# Designing a nanobody against ribosomal protein bS6

The target is small ribosomal subunit protein bS6 from Caldilineaceae.

Target sequence: MEGAEAREYELVYILQPELNDDSINSFDTRLCDAIAAQGGADIVTEAWGKRNLAYPIKRYFEGYYILHRFQMPSNGTEEVERVLRFSEDVVRYLLMRSED

Starting nanobody, numbered sequentially along the chain: ELQLVESGGGLVQAGGSLTVSCAASGFTSSIKQMGWSRQAPGKERELVAMIFKEGIALYADTVEGRFTISRDNAKNTLYLQMNSLKPEDTAMYYCVAATRPRATFSNEIFKYWGQGTQVTVSG

Co-folded model of the target and the binder:
Amino acid sequence: MEGAEAREYELVYILQPELNDDSINSFDTRLCDAIAAQGGADIVTEAWGKRNLAYPIKRYFEGYYILHRFQMPSNGTEEVERVLRFSEDVVRYLLMRSED
Amino acid sequence: ELQLVESGGGLVQAGGSLTVSCAASGFTSSIKQMGWSRQAPGKERELVAMIFKEGIALYADTVEGRFTISRDNAKNTLYLQMNSLKPEDTAMYYCVAATRPRATFSNEIFKYWGQGTQVTVSG
């Protein structure tokens, strides 16, 4: 009994633009490990690259956009969001449930 | 019900700029995500921009760097600033909206569509 059924999630997050590829990959690996630790599976990743922000955030006008789609028990969302919130490199994120 | 009305279309020279607007009315508190889709003559509809929460906007590669989407929540108005316009940007531009946010960059997530405003780029 895990306390929640698996749901399909979509996550878009934005990393600050001054990171090099190694730092981007390191953070994304840590985030995916957190998803897996929460019972997440079937992670599909789309790296959208450096894109403009709709308005400046922390004086950044652009950022690196990464999309993940994955399945995870709904009780794992707090930990995934914790990883995103406590990174100084994450400019914004939006975690959404694909199916309601 | 929720209604979307576009305006600001017209004829513009290649290299020029134009802003189109979309006024949302009716059930606007239900709108969670908005965007712009376009249909050129003889082509399929193409999503050109969408905006999530404040500060998250995505663009089709064909318009990245030239178009800027923005939203004025107080006026329930969506904008698309189009710069460096090309004849290939000629299309009917549709305001689109969804009541459920989705990260997929696709027309299929948007259930509400305006009537469109024509943008014609000559050159």

All structures and binding outcomes here are computed, and none is measured.

## The CDR2 loop

Is the binder's L58→N mutant worth pursuing for binding?

Prediction: Not for binding; it is about unchanged. Neither version settles into a reliable pose, so no contacts explain the result. The starting design remains the baseline, the best design so far, from which each mutant is made.

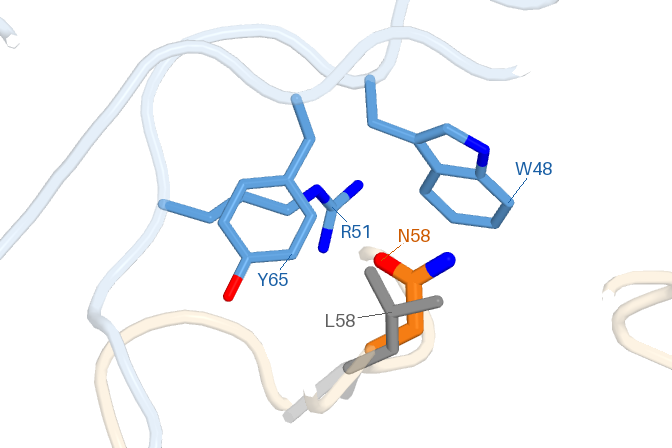
L58→N, with the old side chain gray, the new one orange, and target W48, R51 and Y65 blue. These views use one predicted model apiece and draw its polar contacts as dashes; the discussion ignores those that don't recur across predictions.

True or false: with L58→E, the binder no longer binds as well as the baseline?

Prediction: True, it binds less well. There is still no dependable pose to show why a negative charge does worse than a neutral side chain.

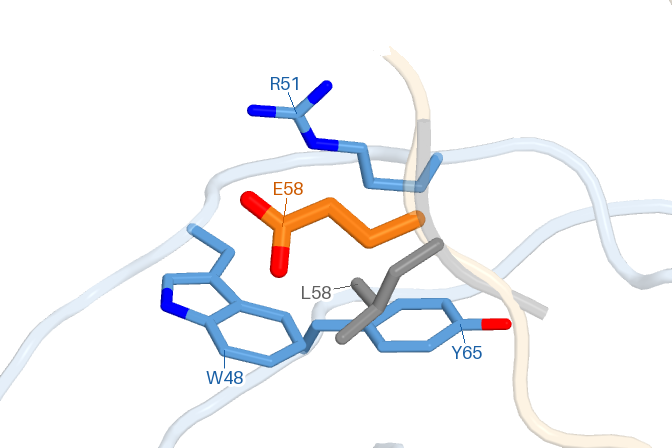
L58→E beside target W48, R51 and Y65.

Would G55→D make the binder better?

Prediction: Probably, yes. The binder now takes a well-defined pose, with D55 against target Y55. That contact may help, as may replacing a flexible glycine. This mutant becomes the baseline.

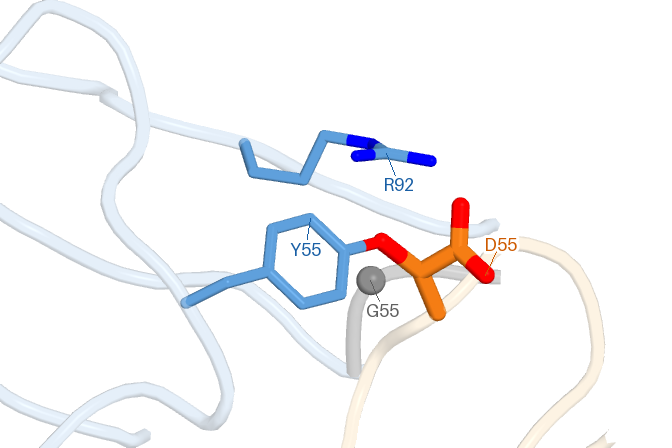
G55→D near target Y55 and R92, with the old binder laid onto the new pose.

Is Y59→E worth pursuing for binding?

Prediction: Yes, it binds better. The tyrosine only grazes target W48, R51 and A54, and the glutamate grazes the first two. The backbone of binder F105 gains a hydrogen bond to target E46, while binder E64 loses one to the backbone of target N52. Removing a bulky, little-used ring may let the binder sit more favorably. E59 is carried forward.

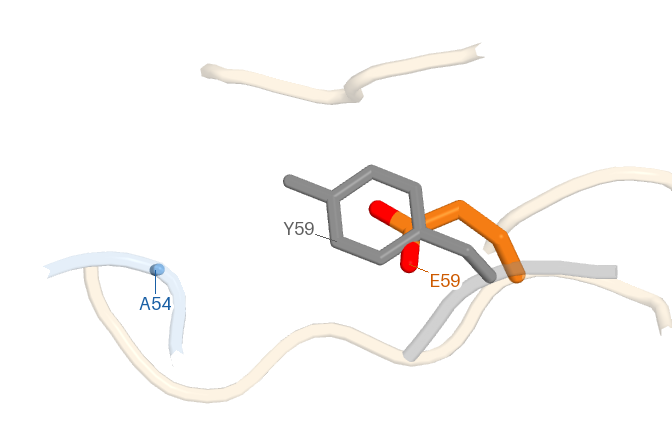
Y59→E beside target A54.

True or false: with F52→Y, binding falls short of the baseline?

Prediction: False; it binds about as well. Both rings rest on the hydrophobic patch of target V12, L94 and M96, and the hydroxyl brings no evident benefit. F52 stays.

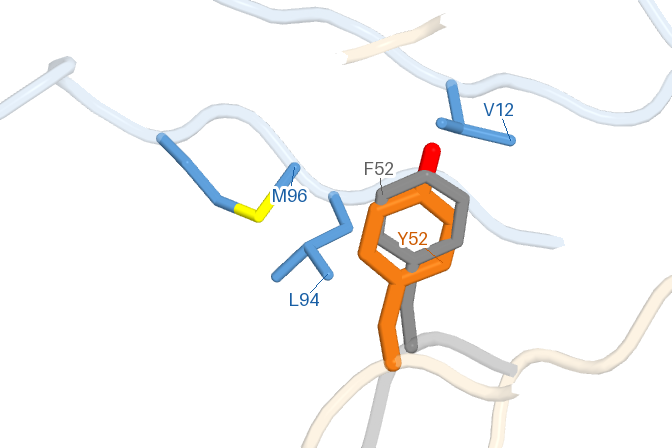
F52→Y with target V12, L94 and M96.

Would I56→S make the binder better?

Prediction: Probably not; it looks far worse. Isoleucine nestles against target V12, R92 and L94, whereas the serine mutant has no reliable pose. A small polar side chain probably cannot cover this largely nonpolar surface.

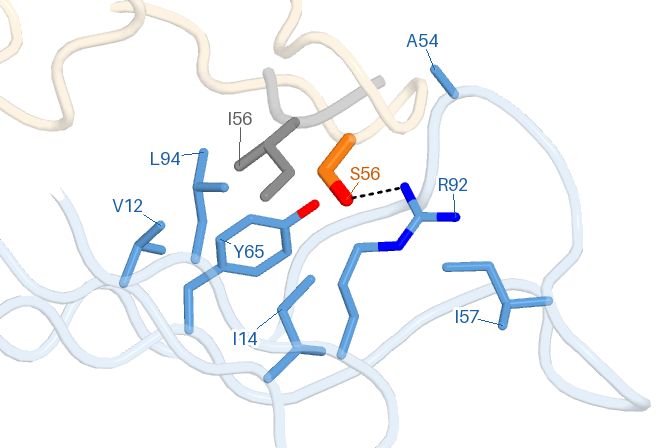
I56→S among target residues including V12, R92 and L94.

## CDR3 and CDR2 along the target's strands

Is A103→R worth pursuing for binding?

Prediction: No, it binds far worse. This CDR3 alanine fits against target E10 and L67, and its backbone hydrogen-bonds to E10. With arginine the pose becomes uncertain, suggesting too little room for a long side chain despite the opposite charge nearby.

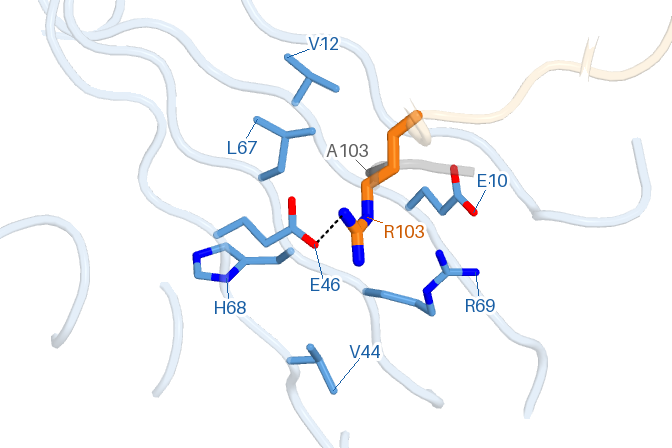
A103→R among target residues including E10, E46, L67 and R69.

True or false: with P101→T, the binder no longer binds as well as the baseline?

Prediction: True, it binds less well. Either residue touches target M96, but further along CDR3, binder T104 and F105 lose their hydrogen bonds to target E46. Proline's rigid ring may help shape the loop.

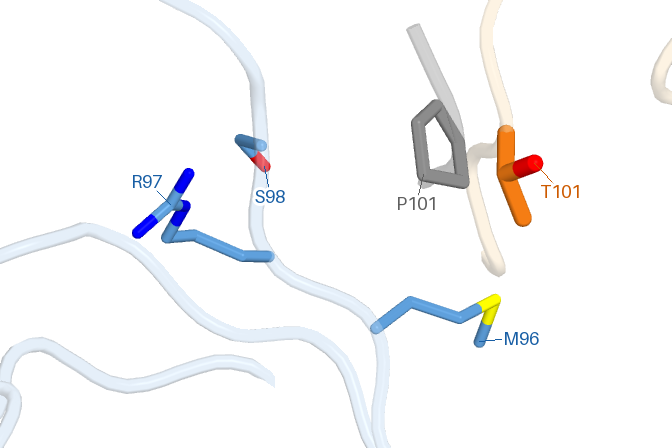
P101→T beside target M96, R97 and S98.

Would L58→V, back in CDR2, make the binder better?

Prediction: Probably not; it looks much worse. Leucine contacts target W48, Y65 and L67, while the shorter valine trades L67 for R51. Binder I56 picks up target Y93, but both CDR3 hydrogen bonds to target E46 disappear. In this pose, leucine's reach and shape seem to matter beyond its hydrophobicity.

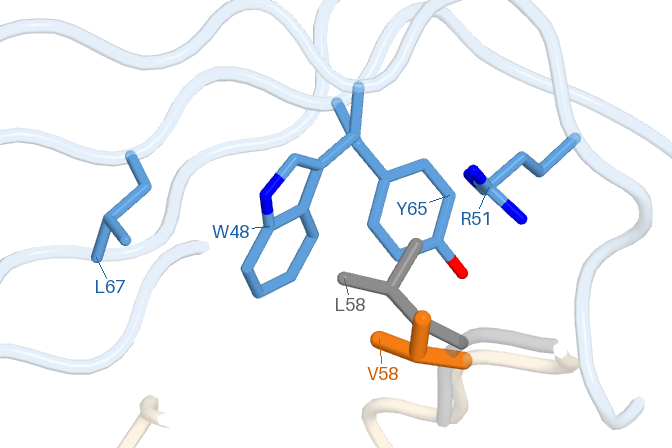
L58→V with target W48, R51, Y65 and L67.

Is the CDR3 mutant R102→E worth pursuing for binding?

Prediction: No, it binds far worse. A salt bridge to target E10 gives way to a glancing contact between two acids, which probably repel. Packing shifts too: binder F52 loses target V12, binder L58 loses target L67, binder A103 trades target E10 for W48, and binder I56 gains target Y93.

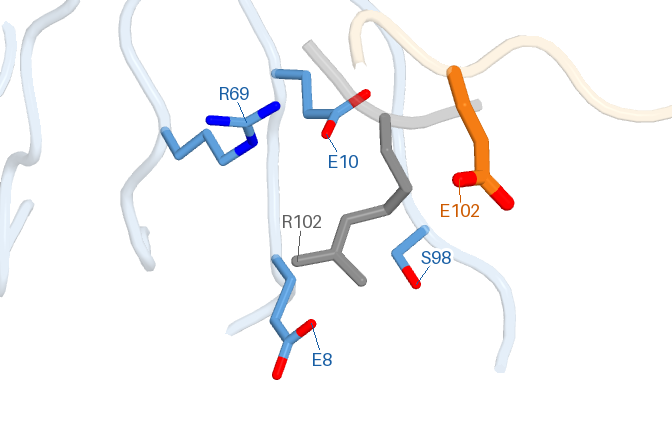
R102→E with target E8, E10, R69 and S98.

True or false: with F105→L, binding falls short of the baseline?

Prediction: True, it binds less well. This CDR3 phenylalanine lies against target W48, with its backbone hydrogen-bonded to target E46. Leucine makes no lasting contact, perhaps because it lacks the broad ring. Binder T104 also loses its bond to target E46, and binder F52 slips off target V12.

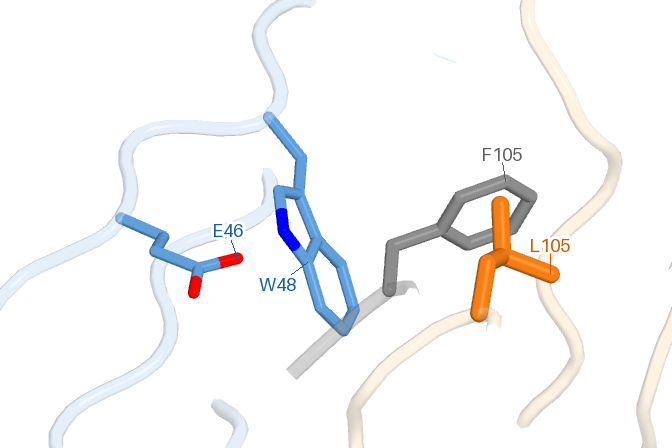
F105→L beside target E46 and W48.

Would the neighboring mutation T104→L make the binder better?

Prediction: Probably, yes. Leucine keeps threonine's contact with target R69 but gives up its hydrogen bond to target E46, as does the backbone of binder F105. Meanwhile, binder R100 gains a salt bridge with target E8. That pairing, or a better fit along the nonpolar stem of target R69, may outweigh the losses. L104 joins the baseline.

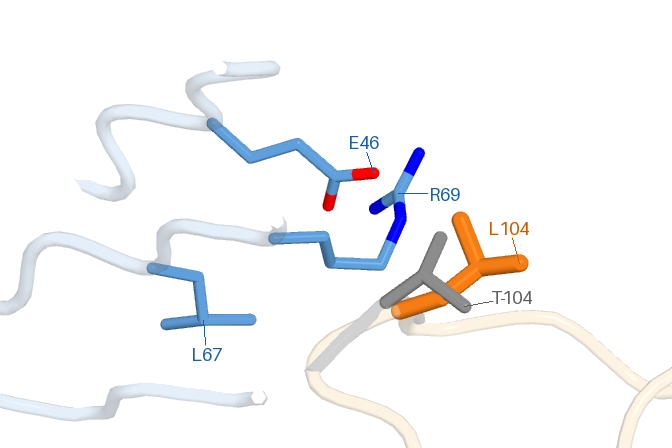
T104→L with target E46, L67 and R69.

## CDR2 near the hydrophobic patch

Is K53→E worth pursuing for binding?

Prediction: Not for binding; it is about unchanged. Lysine has no consistent partner, and glutamate only brushes target L94. Although binder P101 loses contact with target S98, the charge at position 53 seems to matter little. K53 stays.

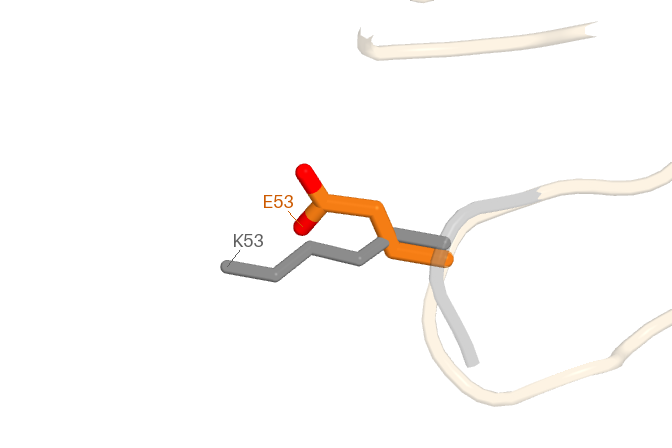
K53→E, with no target residue close enough to draw.

True or false: with F52→L, the binder no longer binds as well as the baseline?

Prediction: True, it binds far less well. Phenylalanine spans target V12, L94 and M96, but with leucine no trustworthy pose emerges. The patch appears to need a broad aromatic ring.

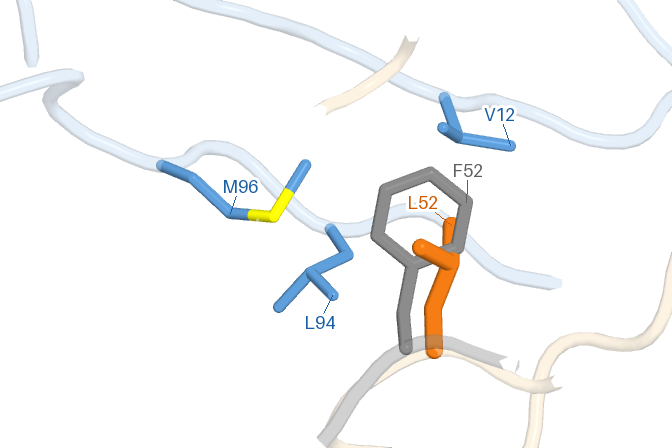
F52→L with target V12, L94 and M96.

Would F52→Y make the binder better now that the baseline carries L104?

Prediction: Probably not; it looks worse. Both rings again meet target V12, L94 and M96, so the contacts do not explain the drop. Tolerance of the hydroxyl may depend on the rest of the binder.

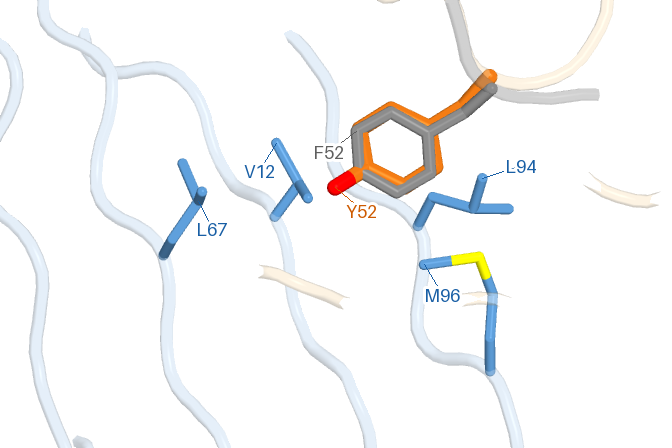
F52→Y with target V12, L67, L94 and M96.

## CDR3 and the framework edge of CDR2

Is the CDR3 mutant R100→K worth pursuing for binding?

Prediction: Not for binding; it is about the same. Arginine forms a salt bridge with target E8 and touches target E99, while lysine only skims target S98. The bridge thus seems dispensable, which weakens it as an explanation for the gain from T104→L. R100 stays.

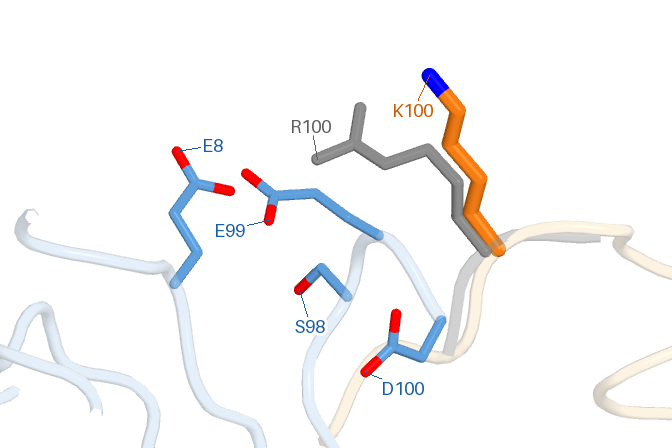
R100→K near target E8, S98, E99 and D100.

True or false: with P101→K, binding falls short of the baseline?

Prediction: True, it binds less well. Proline sits against target M96 and S98, and lysine retains only M96. As with threonine, losing proline's restraint on the backbone may be the cost.

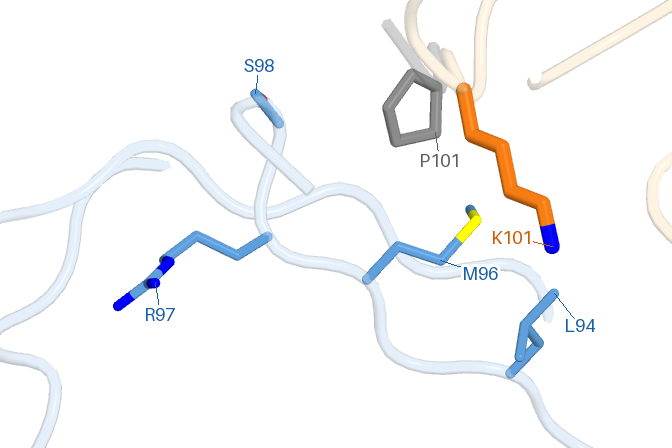
P101→K beside target L94, M96, R97 and S98.

Would R102→H make the binder better?

Prediction: Probably not; it looks far worse. Arginine pairs with target E10 despite the like charge of nearby target R69. Histidine, shorter and mostly neutral, leaves the pose unresolved. Like the glutamate mutant, it points to a need for the salt bridge.

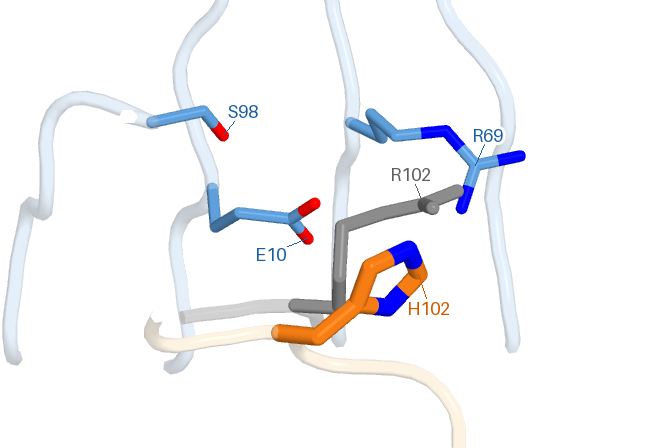
R102→H with target E10, R69 and S98.

Is the CDR2 mutant E59→A worth pursuing for binding?

Prediction: Yes, it binds better. A backbone hydrogen bond to target R51 is lost, and alanine only grazes target W48 and R51. However, binder E64 gains contact with target R51 and a hydrogen bond to the backbone of target N52, while binder T68 meets target A54. As with Y59→E, less bulk seems to help, here perhaps by letting the framework approach. A59 is kept.

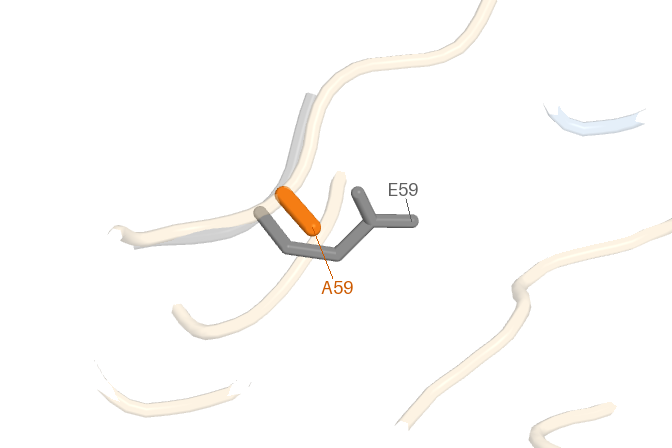
E59→A, with no target residue near enough to show.

## The whole interface

The best design carries G55→D, Y59→A (by way of glutamate) and T104→L, and is predicted to bind far better than the start, in a well-defined pose.

Final sequence: ELQLVESGGGLVQAGGSLTVSCAASGFTSSIKQMGWSRQAPGKERELVAMIFKEDIALAADTVEGRFTISRDNAKNTLYLQMNSLKPEDTAMYYCVAATRPRALFSNEIFKYWGQGTQVTVSG

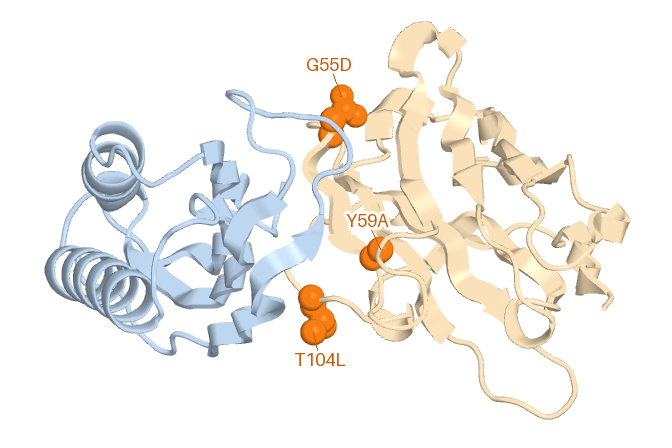
The final complex, with the target pale blue, the binder pale orange and the mutated side chains as orange spheres.

In the binder's CDR2, the predictions favor well-fitted hydrophobic side chains: phenylalanine at 52 on target V12, L94 and M96, isoleucine at 56 against target R92 and L94, and leucine at 58 reaching target W48, Y65 and L67. They also favor aspartate at 55 and a small residue at 59. Alongside these, the framework contributes a salt bridge from binder D61 to target R51 and hydrogen bonds from binder E64 to target N52.

In CDR3, they favor proline at 101, arginine at 102 to pair with target E10, a compact alanine at 103, leucine at 104 against target R69, and phenylalanine at 105 against target W48. Binder positions 53 and 100 each tolerate the one substitution tried.

The predictions argue against shrinking the hydrophobic side chains at binder positions 52, 56, 58 and 105, adding a hydroxyl at 52, crowding 103, or replacing P101 or R102.